# Nanobody design against a putative quinol monooxygenase from Phenylobacterium sp.

Target: MLIVTGSVTARPDTFEALREAALAHTRRSRAEPGCLKHSVHVDCEDPLTLFFYEEWADRAALDAHFAVPESLDYMKIARDLAASGSKIRILPIIPRD

Starting nanobody, numbered sequentially along the chain: EVQLVESGGGLVQAGESLRLSCAASGSIPDLVAMGWYRQPPGKQREGVAAISEGGAAGYAESVKGRFAISKANAKNTVYLQMNSLRPEDTAVYYCKVVTWDRDYWGQGTQVTVSS

All structures and changes in binding described here are computed, and none has been confirmed by measurement.

1. The starting nanobody, the first baseline, receives S52N in CDR2 and W100M in CDR3. Predicted binding is much weaker. In the baseline, S52 hydrogen-bonds to the backbone of target D63 and lies against target F66 and A67, while W100 rests on target F66, M75 and I88. The candidate has no reliable pose, so the cause can only be inferred: asparagine may crowd a small site, or methionine may cover the hydrophobic patch less well.

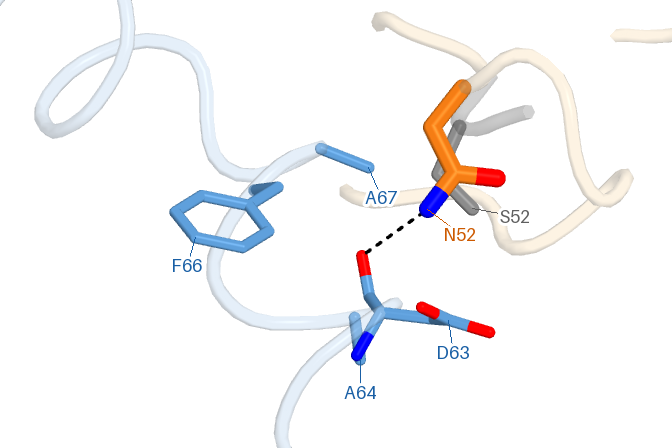
S52N near target D63, A64, F66 and A67, with the old side chain in gray, the new one in orange and target residues in blue. These views use one predicted model apiece and draw its polar contacts as dashes; a bond that most other predictions lack is treated as absent in the text.

2. G58R in CDR2 and R102L in CDR3 come next, and predicted affinity is far lower. Beforehand, G58 only grazes target A67, and R102 only grazes target R79. Such marginal contacts do not explain the result, and the candidate cannot be placed with confidence. Both edits are dropped.

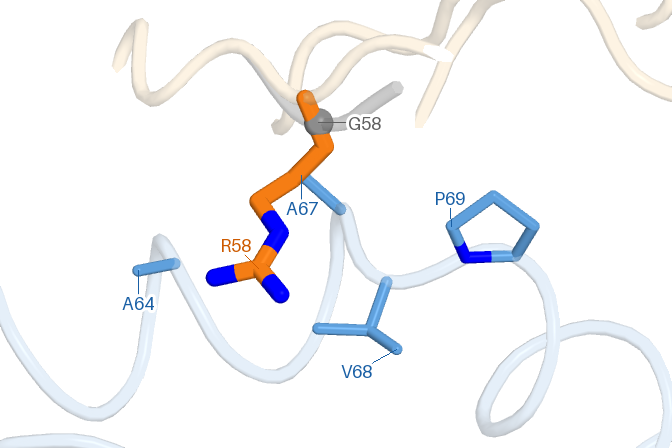
G58R with target A64, A67, V68 and P69.

3. This candidate combines S52H with D101Q and D103Q in CDR3, which is expected to reduce affinity sharply. No dependable complex emerges. Histidine puts a ring where the small serine meets target D63, F66 and A67. The glutamines remove two negative charges near target R79, including that of D103, which forms a salt bridge with it. Either crowding or lost charge pairing could be responsible.

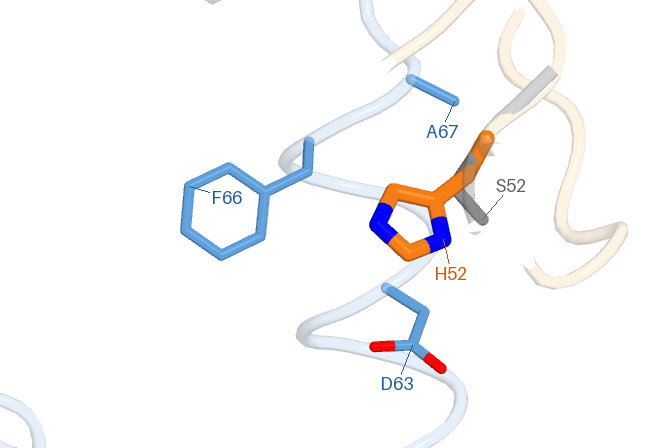
S52H beside target D63, F66 and A67.

4. With G54F in CDR2 and K96R and R102K in CDR3, predicted binding is stronger. G54 hardly reaches target D63, whereas F54 lays its ring against target R59 and D63. K96 only skims target L72 and D73, but R96 packs on L72 and hydrogen-bonds to its backbone, despite a nearby like charge on target R79. K102 remains peripheral. Nearby, binder S52 trades its bond to the D63 backbone for one to the side chain, and binder A56 gains a backbone bond to D63. The added contacts at 54 and 96 plausibly account for the gain, though neither edit is tested alone. All three edits enter the baseline.

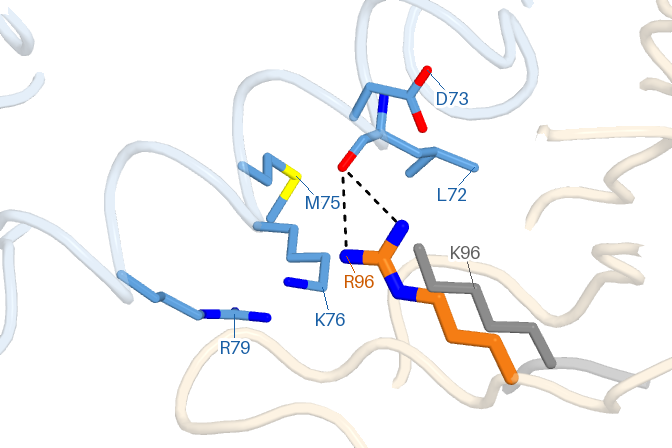
K96R among target L72, D73, M75, K76 and R79.

5. V32L in CDR1 is paired with A50Q in CDR2. Predicted affinity is much lower, and the pose is uncertain. Baseline V32 fits against target F66 and M75, and A50 against target A67. Both edits lengthen a short side chain at a nonpolar contact, which may hold the two surfaces apart. The baseline stands.

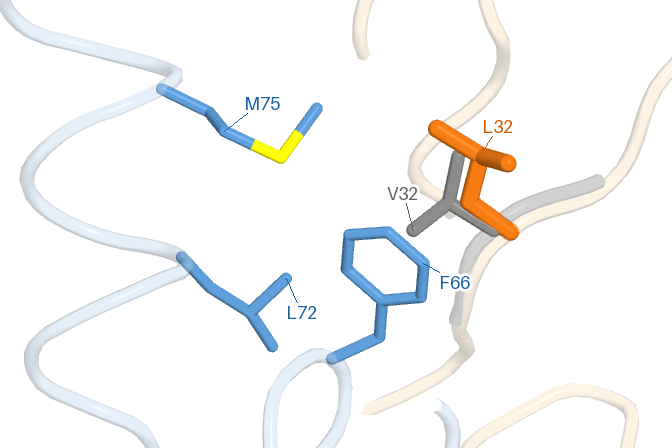
V32L laid onto the baseline pose, with target F66, L72 and M75.

6. Three CDR2 edits, A50L, F54L and A57K, are expected to reduce affinity greatly. L50 reaches beyond target A67 to P69 and L72, L54 keeps the packing on target R59 and D63, and K57 stays marginal. Binder R96 even gains a salt bridge with target D73. However, binder V98 leaves target M75, W100 loses its backbone bond to target R79, and framework W105 leaves target K76. Extra bulk at 50 may shift the nanobody at the expense of CDR3.

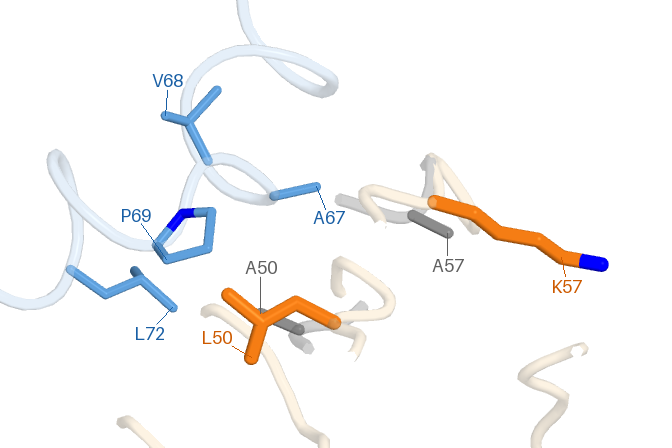
A50L and A57K with target A67, V68, P69 and L72.

7. The edits are V32T, F54L and R96E, and predicted binding is far weaker. The more polar T32 holds target F66 but loses M75, as does binder W100. L54 still lies on target R59 and D63, though binder A56 loses its hold on D63. E96 exchanges the arginine's contacts with target L72 for a salt bridge with K76, and binder E53 pairs with target R59. The new charge pairs apparently do not compensate for the lost packing and hydrogen bonds.

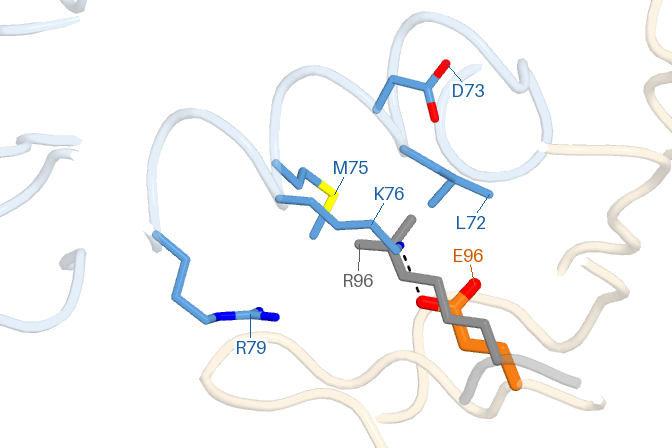
R96E among target L72, D73, M75, K76 and R79.

8. A50R and D101W together leave predicted affinity far below the baseline's, with no trustworthy pose. Arginine brings a long, charged side chain to the small contact with target A67. Tryptophan replaces an aspartate that only brushes target R79. Crowding at 50 would fit the earlier candidates, but the two effects cannot be separated.

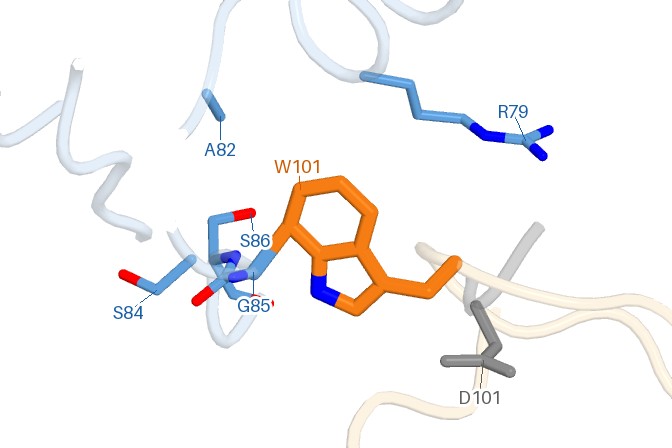
D101W near target R79, A82, S84, G85 and S86.

9. For A50H, G55Y and K102Q, predicted binding is much weaker. The binding mode is unresolved. Histidine adds bulk facing target A67, and tyrosine replaces a CDR2 glycine at the edge of target D63, possibly restricting the loop's shape. K102 has little contact to lose. None of the edits is kept.

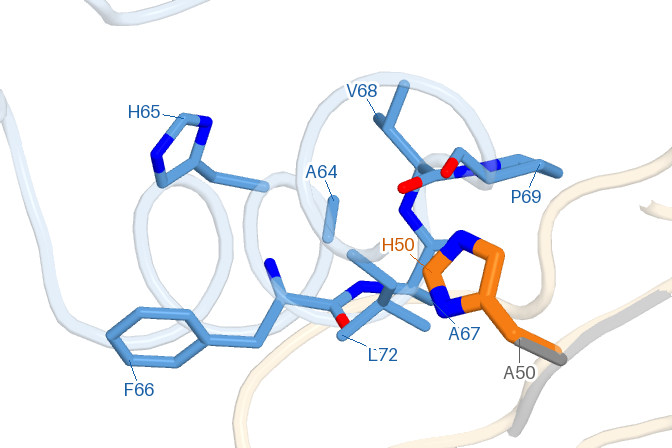
A50H laid onto the baseline pose, with target A64, H65, F66, A67, V68, P69 and L72.

10. A56H in CDR2 and W100Y in CDR3 are expected to enhance affinity greatly. H56 retains the alanine's packing on target D63 and A64, extends it to A60, and bonds to D63 through its side chain instead of its backbone. Y100 gives up the tryptophan's contacts with target F66 and M75 and lies along K87, I88 and I90. It keeps the backbone bond to target R79 and adds a backbone-to-backbone bond with I88, like those between paired strands. Binder E53 also gains a salt bridge with target R59. Better anchoring of both loops is a likely explanation, although the credit cannot be divided. This candidate becomes the baseline.

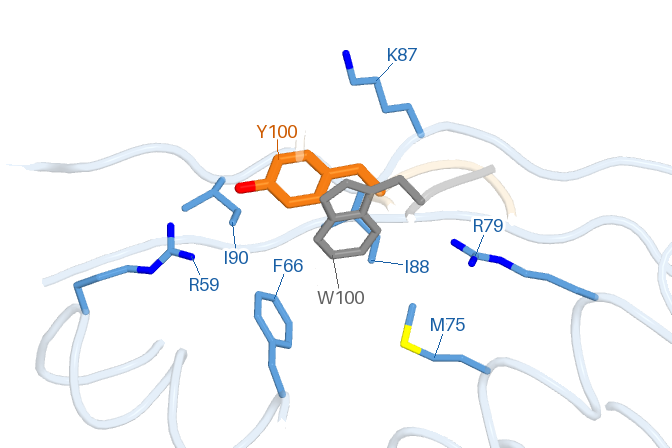
W100Y with target R59, F66, M75, R79, K87, I88 and I90.

11. E53Y in CDR2 is combined with R96W. Predicted affinity is far lower, and no convincing pose is found. Tyrosine cannot reproduce the salt bridge from E53 to target R59. Tryptophan is a rigid substitute for an arginine that reaches the backbone of target L72 and lies against K76. Losing either polar contact may matter.

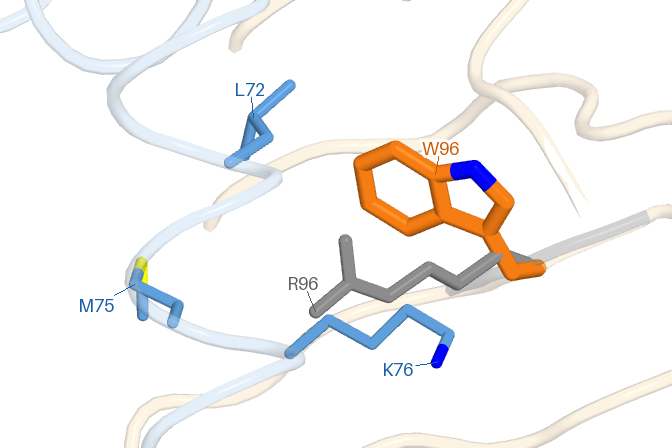
R96W laid onto the baseline pose, with target L72, M75 and K76.

12. This candidate carries D30W in CDR1 along with Y100A and D101Y. Its predicted binding is much weaker. All three original residues touch target K87, and D30 forms a salt bridge with it. The edits remove two acids beside that lysine and the ring that also covers target I88 and I90. That could undo this side of the interface, but there is no reliable structure to confirm it.

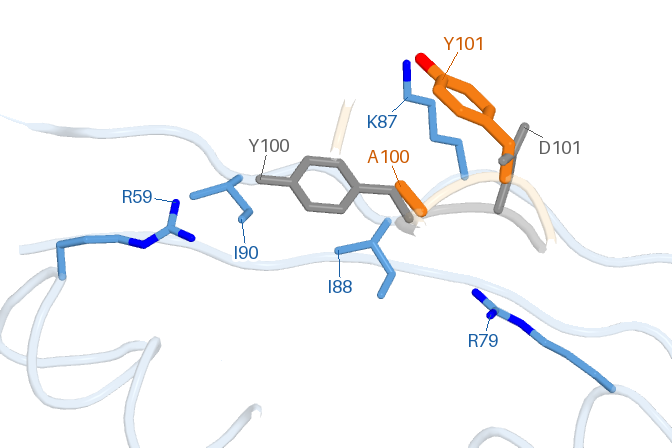
Y100A and D101Y laid onto the baseline pose, with target R59, R79, K87, I88 and I90.

13. D30N and F54G are expected to reduce affinity. Neutral N30 makes no steady target contact, so the salt bridge with target K87 disappears, and binder D101 leaves K87 too. G54 gives up the packing on target R59 and D63, while binder E53 now sits near the like charge of D63. These losses suggest that the acid at 30, the ring at 54 or both are useful, and the baseline keeps them.

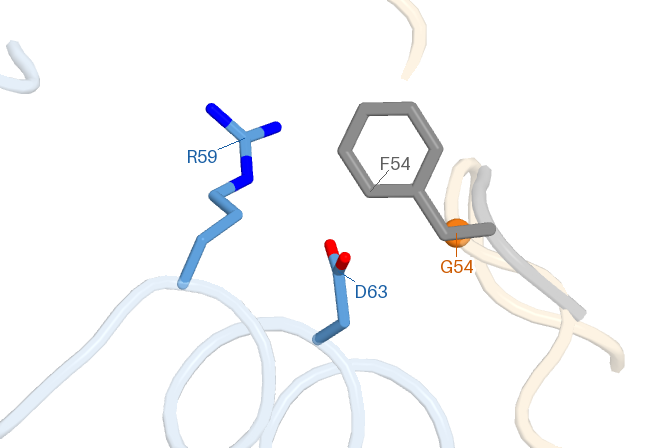
F54G beside target R59 and D63.

14. After V32I, H56K and R96Y, predicted affinity is much lower. I32 retains target F66 and M75. K56 still covers target A60, D63 and A64, but bonds to D63 through its backbone instead of its side chain. Y96 scarcely reaches target L72 and K76 and lacks the arginine's hydrogen bond, and binder S52 slips off target F66. The lost side-chain bonds may contribute, though much of the packing survives and the contacts only partly explain so large a drop.

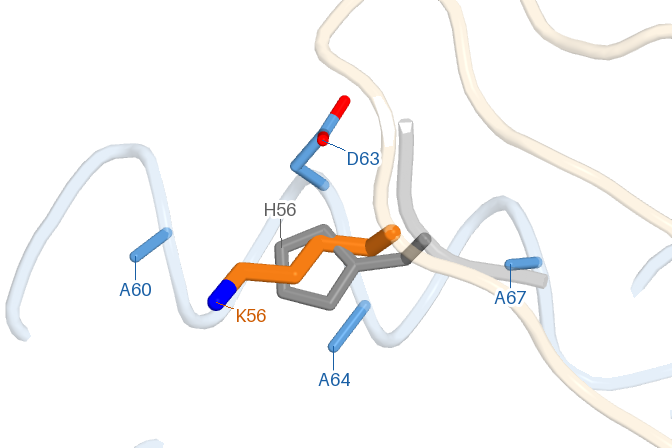
H56K with target A60, D63, A64 and A67.

15. A33L in CDR1 and D101P in CDR3 make predicted binding far weaker. The candidate has no well-defined placement. Leucine may be too large for the space where A33 meets target L72. Proline removes an acid lying against target K87 and could distort the backbone next to binder Y100.

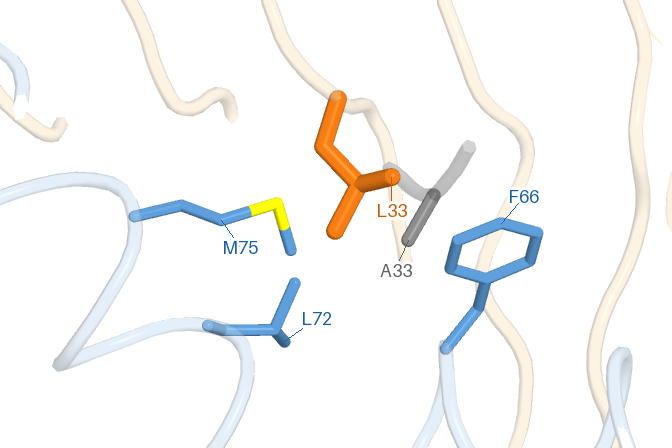
A33L near target F66, L72 and M75.

16. R96S and D103E, both in CDR3, are expected to reduce affinity by a wide margin. Serine is probably too short to reach target L72 and K76 as arginine does. Glutamate preserves the charge that pairs with target R79, but its extra length may alter the geometry. With the pose in doubt, neither can be singled out.

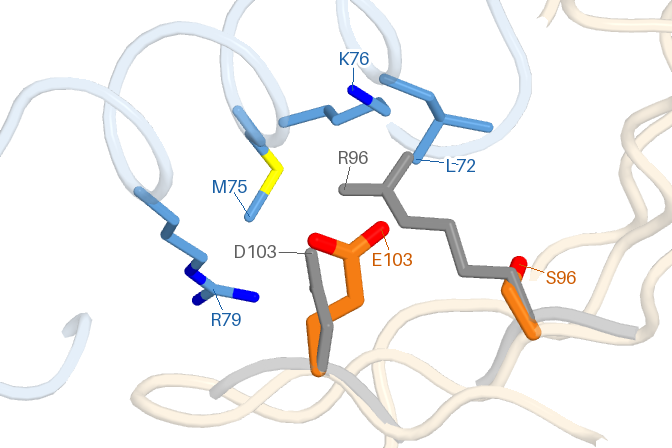
D103E and R96S laid onto the baseline pose, with target L72, M75, K76 and R79.

17. With Y59D in CDR2, Y100H and D103L, predicted affinity is far lower. The complex is not modelled with confidence. Y59 has only a glancing contact with target P69. Histidine offers a smaller, more polar ring to target I88 and I90, and leucine cannot form the salt bridge with target R79, so the CDR3 edits are the easier ones to suspect.

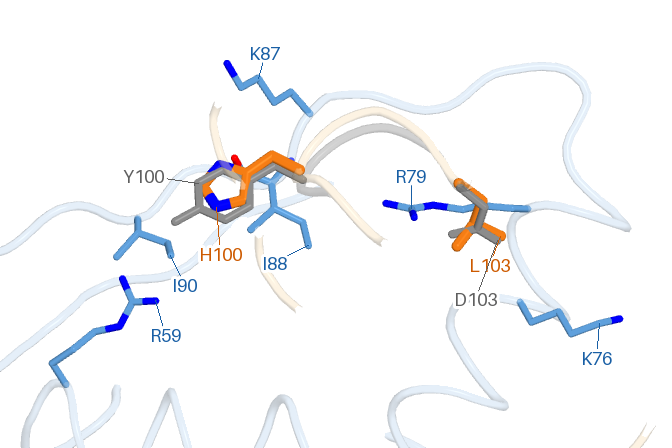
Y100H and D103L laid onto the baseline pose, with target R59, K76, R79, K87, I88 and I90.

18. E53N, H56W and Y59V all alter CDR2, and predicted binding is much weaker. Again no credible pose results. Asparagine lacks the charge that pairs with target R59, and tryptophan may be too bulky for the histidine's place against target A60, D63 and A64. The baseline is unchanged.

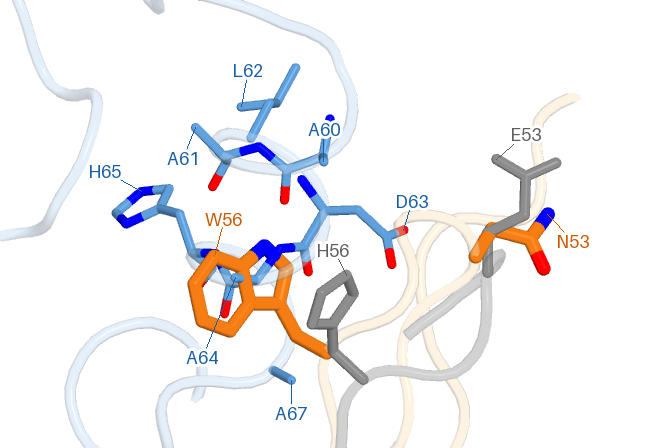
H56W and E53N laid onto the baseline pose, with target A60, A61, L62, D63, A64, H65 and A67.

The best design overall is candidate 10, which carries G54F, A56H, K96R, W100Y and R102K. Its predicted binding is much stronger than that of the starting nanobody, and its interface is modelled with confidence.

Final sequence: EVQLVESGGGLVQAGESLRLSCAASGSIPDLVAMGWYRQPPGKQREGVAAISEFGHAGYAESVKGRFAISKANAKNTVYLQMNSLRPEDTAVYYCRVVTYDKDYWGQGTQVTVSS

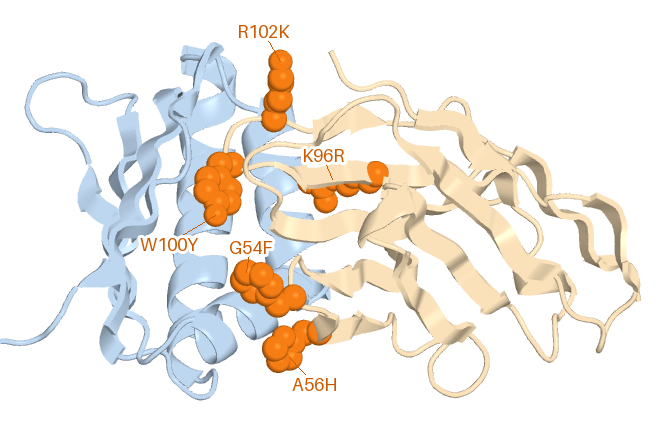
The whole final complex, with the target in pale blue, the nanobody in pale orange and side chains that differ from the start as orange spheres.

Every candidate contains several edits, so preferences at single positions are inferences. Along the helical surface from target R59 to A67, the predictions favor a CDR2 with a small hydroxyl side chain at 52, an acid at 53 for R59, an aromatic ring at 54, and a histidine at 56 that bonds to D63. Against target F66, L72 and M75, they favor compact nonpolar residues: binder V32, A33 and V98. Binder R96 supplies a long hydrogen-bond donor for the L72 backbone, while framework Y37 bonds to target D73 and joins W105 against K76.

On the other side, the predictions favor tyrosine at binder 100, lying along target K87, I88 and I90 with its backbone bonded to I88. They also favor aspartates at binder 30 and 103, which pair with target K87 and R79. They disfavor enlarging binder 32, 33, 50 or 52, removing these acids, or replacing R96 or Y100: every candidate that does so has lower predicted affinity, even when it gains contacts elsewhere.